Interface variants of a helical minibinder against LytS

The starting design is a 63-residue minibinder that lays two helices against a largely helical surface of its target, the histidine kinase domain of the sensor protein LytS from Oceanobacillus iheyensis. All structures and binding effects described here are computed, and none has been tested experimentally.

Target sequence: ISGLEAEKMKKLLKEAKMRNLQAQINPHFLFNTFHLIHSLLRVDAEKARHILVQLSQFMRANLKIASESLVPLHKELEHLQAYLEIVQARFPDQISTSIHVDDYLLDIEIPPATLQPLVENSIQHGLSLSTSKGILTINITKTDNNVSIVLLDNGQGFEEKLLPILGKKPLHQNENKGNGIALYNINQRLISLLGEDSQLHIQNTDKGSMVQFILPYRN

Starting design: DAKEFFEAAAEAYELFQEQAKILLGPDFDLEKPTGPLGEIYAEMDRQHKAMVAEAFRVYLEQQ

This is the structural model for those sequences.
Amino acid sequence: ISGLEAEKMKKLLKEAKMRNLQAQINPHFLFNTFHLIHSLLRVDAEKARHILVQLSQFMRANLKIASESLVPLHKELEHLQAYLEIVQARFPDQISTSIHVDDYLLDIEIPPATLQPLVENSIQHGLSLSTSKGILTINITKTDNNVSIVLLDNGQGFEEKLLPILGKKPLHQNENKGNGIALYNINQRLISLLGEDSQLHIQNTDKGSMVQFILPYRN
Amino acid sequence: DAKEFFEAAAEAYELFQEQAKILLGPDFDLEKPTGPLGEIYAEMDRQHKAMVAEAFRVYLEQQ
């Protein structure tokens, strides 16, 4: 293998790492988190410290995720939990989250930064626009030869005419229609790393929306 | 208590700098930001410093 090919491979890996990190940057989330910490310093200094620790854990996971193609499910869930603790502190008593997963599934491999952006999308476009208490449920279960991951929310749902193309095309839509770019990027990563059978399936429910995909199960 | 806060703040700052280095290059200067992404990181730097300064004032008032 030539030195030129080795340098080309190194450049491609660096570009991929940069794109993954850029996709995970949410300046509004970071600015709002600093403001939350700042506002808590004189009211509840221990909670301010806790949120700062959670922010650090979230940022550390972002950097680690940028360098890996697959991670154990429990690492993705740890990243998600740090995010959810900050969100719940910003919106006390407004969002309820639950994650249901059997312990023996915690070591299955998942592309990093898969669950957190789906949850982010649900909160940002579905639950945060609701006047009632938001509910987000994640069910991770074994089916036949696969692991099924289902995200359910009680938000506004997606515009019906967009459902056939959500996740399949990069859509730039208003805030009421969800983030079509985020869903497209997640879906492309799932297909690229795991194959077309692992693509996202997106639908509205009577009370909100549902996003589902599968992971191969080999244990 | 105060020690734990400032240790967490220092770690968050290190992680912030590492992220900026990856996205903007190792020679990126927060004092002379370039481009829209550079301005975002410069503003985050200012907000982190403001948070630390306020925390210092709060913990001094508790002494």

On the binder's first helix, Phe5 sits among target Ile37, Leu41, Ala48, Arg49 and Leu52, Leu15 lies against target Met59 and its neighbors, and Glu4 and Glu11 pair with target Arg49 and Arg60. The second helix runs from target Pro27 past Phe31 and Phe34 to Arg42, which forms salt bridges with binder Glu54 and Glu61. Each variant is made from, and compared with, the best binder so far, called the parent sequence.

Checked in silico, Ile40→Gln looks like an upgrade in predicted binding. Isoleucine on the second helix rests on target Pro27; glutamine keeps that contact and adds a hydrogen bond to target His28. A polar side chain plausibly suits this spot better than a hydrocarbon, although contacts elsewhere also change. The mutation is carried forward.

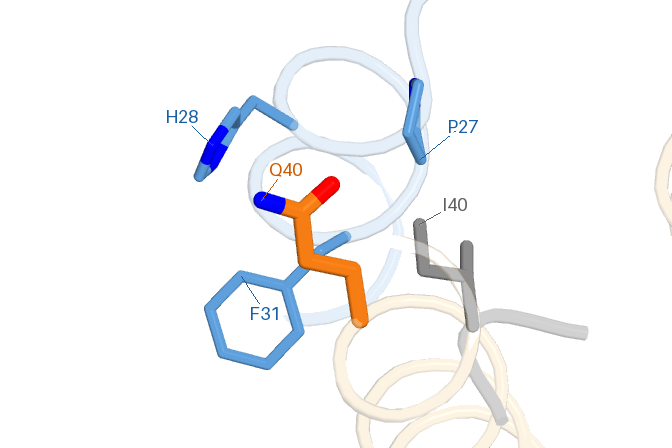
Ile40→Gln, with the old side chain in gray, the new one in orange, and target Pro27, His28 and Phe31 in blue. These views use one predicted model apiece and draw its polar contacts as dashes; the text counts only contacts that most of the models share.

What Glu4→Val produces in the model is essentially unaltered binding. Valine gives up the salt bridge to target Arg49 but still lies against that residue, suggesting that this charge pair is dispensable. The parent sequence keeps Glu4.

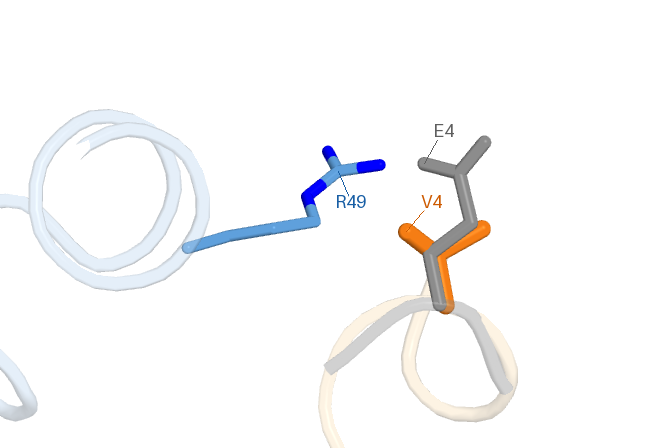
Glu4→Val beside target Arg49.

Ala50→Leu has no appreciable effect on predicted binding. Either side chain only grazes target His38 from the second helix, so the added hydrophobic bulk seems to find little to cover. Ala50 stays.

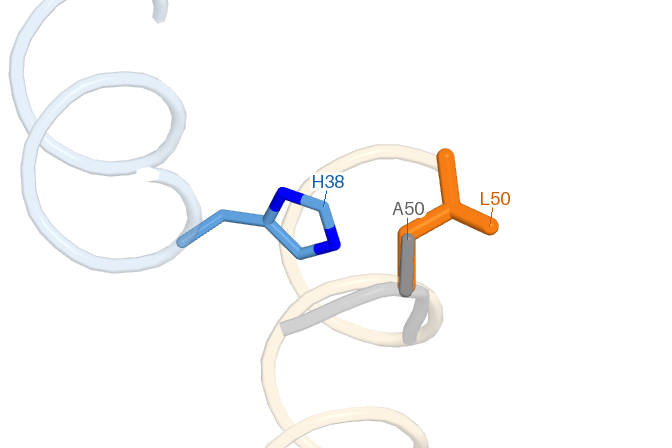
Ala50→Leu beside target His38.

Next to the parent sequence, the variant with Leu15→Phe and Glu43→Asp is predicted to bind about equally well. Leu15 contacts target Met59, Arg60 and Leu63, whereas phenylalanine meets target Ile25, Met59 and Asn62; the shorter Asp43 nearly loses touch with target Phe31. The binder shifts, gaining contacts through its Ala12 and Phe16 and losing some through Phe5 and Ala8. These changes may cancel, and neither mutation is kept.

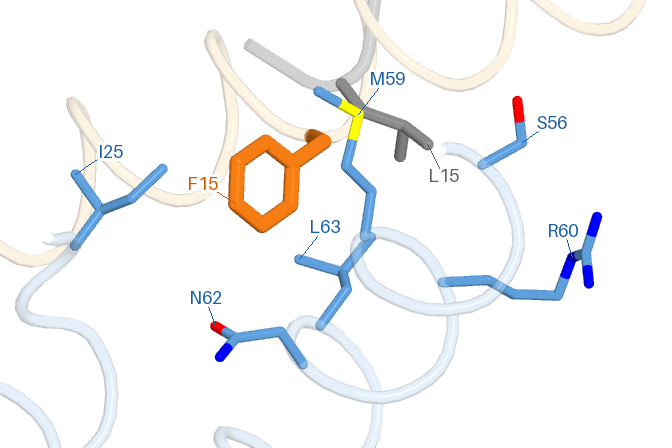
Leu15→Phe among target Ile25, Met59, Arg60, Asn62 and Leu63.

In silico, Glu18→Ala looks like a neutral change. Shortening this first-helix side chain removes most of its contact with target Leu63, which therefore appears to contribute little. Glu18 is retained.

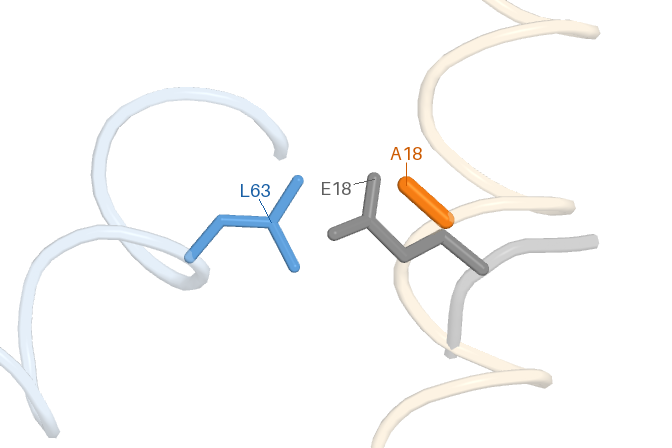
Glu18→Ala beside target Leu63.

What Gln40→Glu yields is much the same predicted affinity. Glutamate remains on target Pro27 but loses both the packing and the hydrogen bond with target His28. That bond is thus unlikely to be the whole reason glutamine outranks isoleucine, and polarity itself may matter more. Gln40 stays.

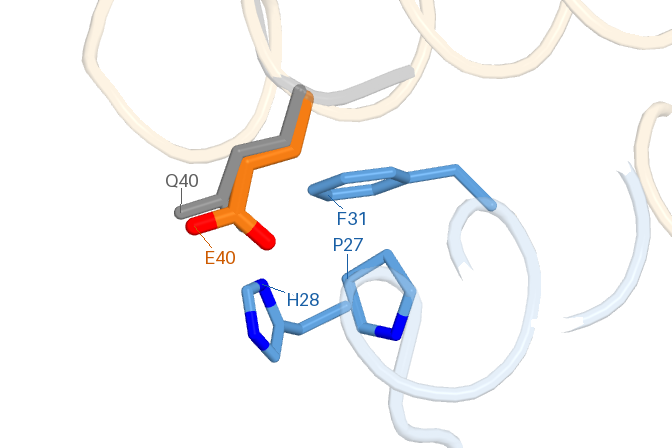
Gln40→Glu with target Pro27, His28 and Phe31.

Leu15→Trp together with Gln40→Val greatly weakens predicted binding. In the parent sequence, Leu15 lies against target Met59, Arg60 and Leu63, and Gln40 against target Pro27 and His28. The variant cannot be placed reliably on the target, so its contacts are unknown. The indole may be too large, or the loss of polarity at position 40 costly, but the two effects cannot be separated. Both mutations are dropped.

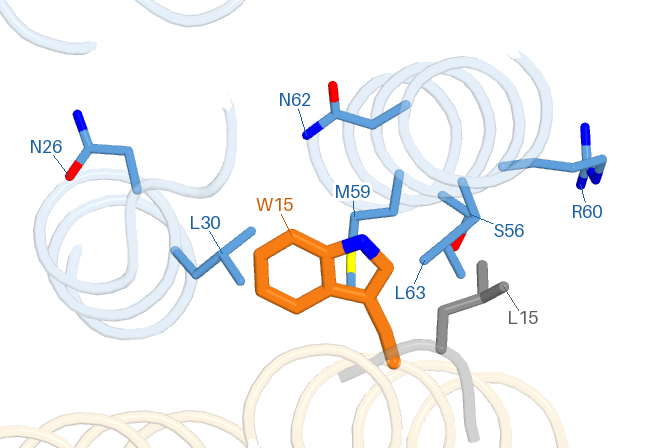
Leu15→Trp, laid onto the pose of the parent sequence, with target Leu30, Ser56, Met59, Arg60 and Leu63.

Compared with the parent sequence, the variant with Ile22→Leu and Met44→Ala is expected to bind better. Ile22 rests on target Leu21, while leucine only brushes target Met18, Leu21 and Leu63. Met44 spans target Leu30, Phe31 and Phe34, of which alanine keeps only Phe31. Both positions lose contact, as do binder Ala8 and Ala12, but binder Phe16 now reaches target Leu30 and binder Gln47 reaches target Phe34 and His35. Removing the methionine may let these neighbors settle closer, though neither mutation can be credited alone. Both are carried forward.

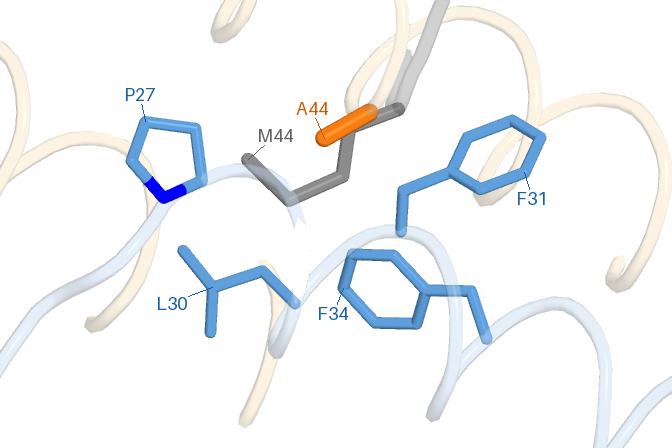
Met44→Ala with target Pro27, Leu30, Phe31 and Phe34.

Examined computationally, Phe5→Glu looks like a severe downgrade. The ring fills a largely nonpolar pocket lined by target Ile37, Leu41, Ala48, Arg49 and Leu52, and glutamate retains only the contact with Arg49. Vacating the pocket and bringing a charge near its hydrophobic walls probably explains the loss. Phe5 remains.

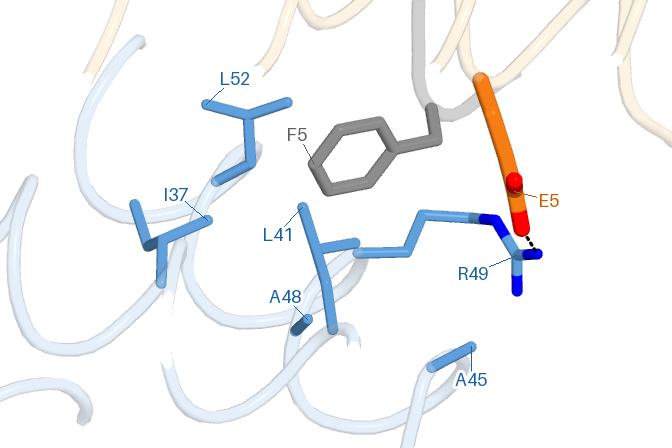
Phe5→Glu among target Ile37, Leu41, Ala48, Arg49 and Leu52.

The modeled result of Tyr41→Leu is roughly unchanged binding. The second-helix tyrosine covers target Ile25, Pro27 and Leu30, whereas leucine reaches only Pro27. A new hydrogen bond from binder Gln19 to target Asn62 may offset the lost packing. The mutation is not kept.

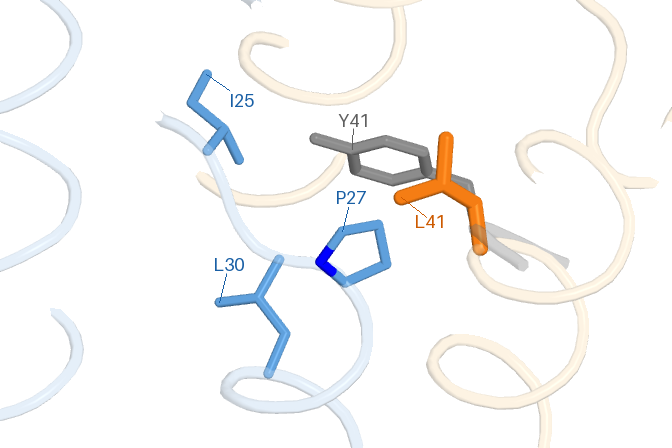
Tyr41→Leu with target Ile25, Pro27 and Leu30.

Ala44→Tyr combined with Glu61→Gln weakens predicted binding. Tyrosine contacts target Pro27 and Leu30 in place of Phe31, while binder Phe16 loses target Leu30 and Phe34, and binder Leu37 loses target Pro27. Near the binder's C terminus, Gln61 reduces the salt bridge with target Arg42 to a hydrogen bond. Crowding, the lost charge or both could be responsible, and neither mutation is retained.

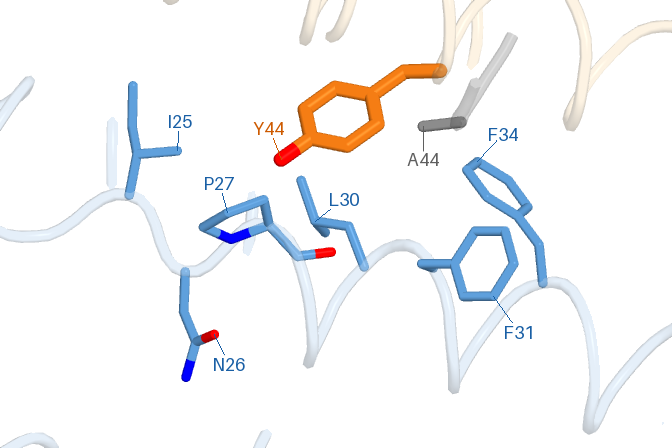
Ala44→Tyr with target Ile25, Pro27, Leu30, Phe31 and Phe34.

Relative to the parent sequence, the Met51→Leu variant is computed to bind about as well. Both side chains lie against target Phe34, Ile37 and His38, as suits an exchange between hydrophobic residues of similar size. Met51 stays.

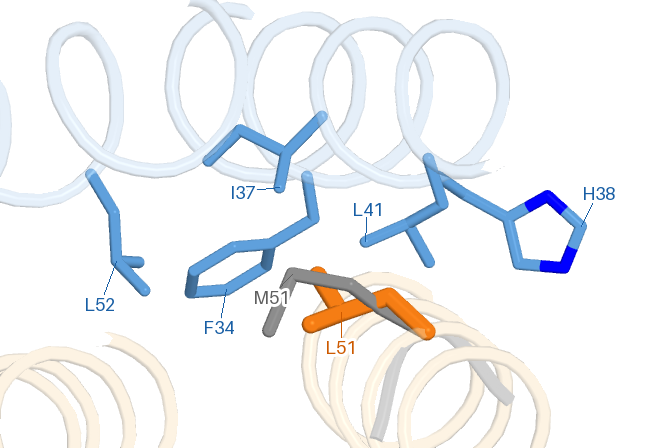
Met51→Leu with target Phe34, Ile37 and His38.

Checked in silico, Gln40→His looks like an even trade. Histidine keeps contact with target Pro27 and His28 without the hydrogen bond, again suggesting that several polar residues serve here. The parent sequence keeps Gln40.

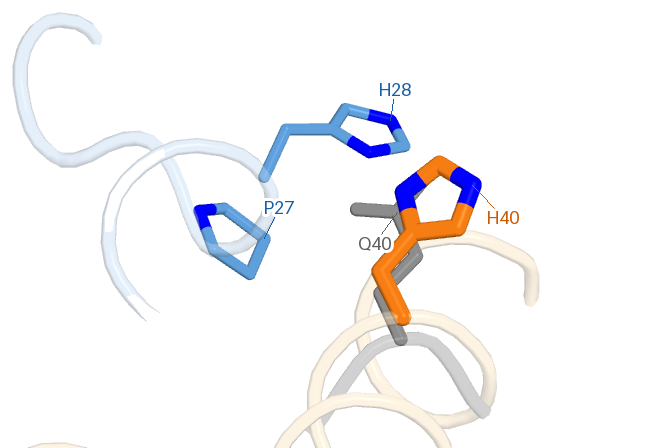
Gln40→His beside target Pro27 and His28.

What Glu43→Asp produces on its own is little change in predicted binding. In this background the shorter acid still rests on target Phe31, so glutamate's extra methylene seems unnecessary. The mutation is not carried forward.

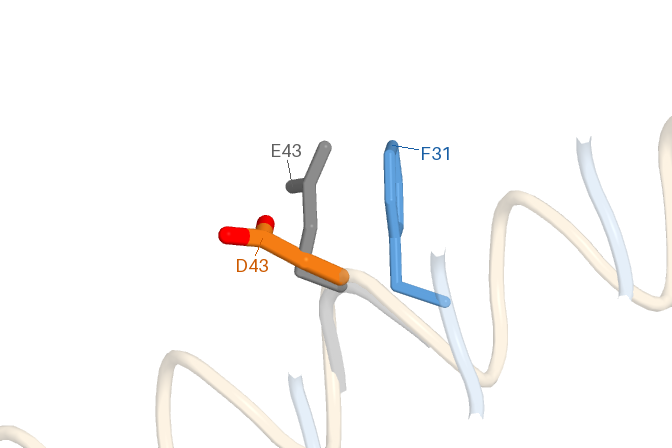
Glu43→Asp beside target Phe31.

Met51→Trp leaves predicted binding about where it is. The indole keeps methionine's partners and extends to target Leu41 and Leu52, and binder Gln47 gains a hydrogen bond to target His38. However, binder Phe5 loses target Ile37 and Ala48, so the two aromatic residues may compete for one hydrophobic patch. Met51 is retained.

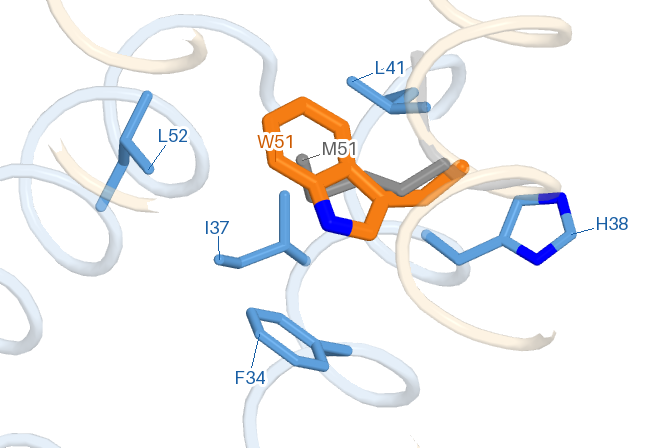
Met51→Trp among target Phe34, Ile37, His38, Leu41 and Leu52.

Next to the parent sequence, the Tyr41→Phe variant is predicted to bind better. Phenylalanine keeps target Ile25 and Pro27 and gives up Leu30, while binder Gln19 gains a hydrogen bond to target Asn62. That bond also appears with leucine at this position, without a net gain, so it is not a sufficient explanation. A ring that still reaches target Ile25 but brings no hydroxyl to this nonpolar surface may be the better match. The mutation is carried forward.

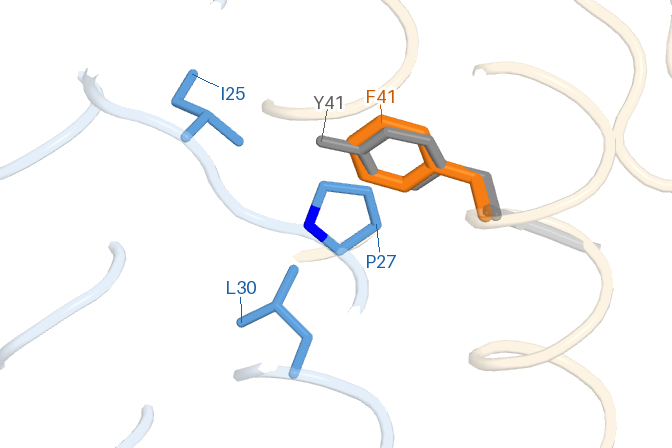
Tyr41→Phe with target Ile25, Pro27 and Leu30.

Modeled together, Glu4→Ile and Ala8→Ser look neutral for binding. Isoleucine, like valine, replaces the salt bridge to target Arg49 with simple packing, and serine preserves alanine's contact with target Leu52. Neither mutation is kept.

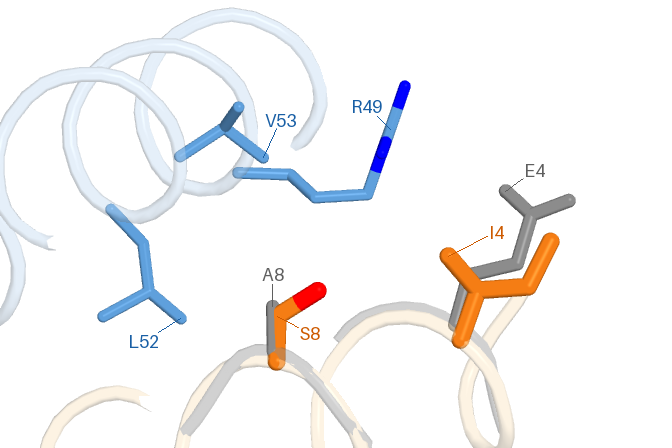
Glu4→Ile and Ala8→Ser with target Arg49, Leu52 and Val53.

The highest-ranked design of the series carries Ile22→Leu, Ile40→Gln, Tyr41→Phe and Met44→Ala. It is predicted to bind far better than the starting design, and its interface is modeled with confidence.

Final design: DAKEFFEAAAEAYELFQEQAKLLLGPDFDLEKPTGPLGEQFAEADRQHKAMVAEAFRVYLEQQ

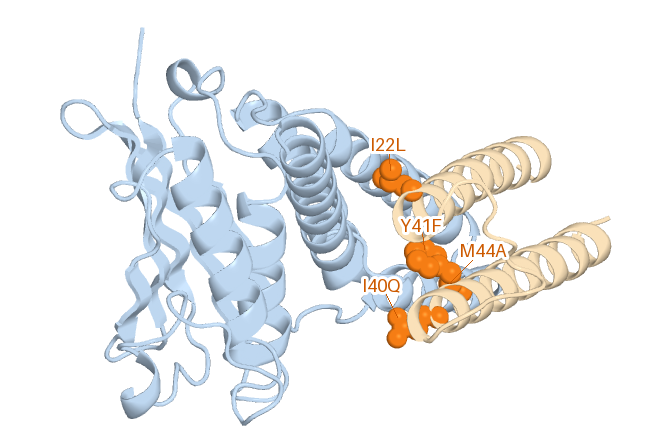
The final complex, with the target in pale blue, the binder in pale orange, and the side chains that differ from the starting design as orange spheres.

The predictions favor a binder that covers two hydrophobic regions of LytS. Binder Phe5 fills the pocket around target Ile37, Leu41 and Leu52, beside a hydrophobic position 51 where methionine, leucine and tryptophan rank alike. At target Ile25 and Pro27, binder position 41 does best with phenylalanine, and position 40 prefers a polar residue such as glutamine, glutamate or histidine. Between these regions, alanine at binder position 44, introduced along with Leu22, appears to leave room for binder Phe16 and Gln47 to engage target Leu30 and Phe34. Binder glutamates pair with target Arg42, Arg49 and Arg60, although the Arg49 pair seems replaceable, and the substitutions tried at binder positions 18, 43 and 50 matter little. The predictions argue most directly against an acidic residue in place of Phe5. They also disfavor Trp15 with Val40, and Tyr44 with Gln61, although in each case the evidence applies only to the pair.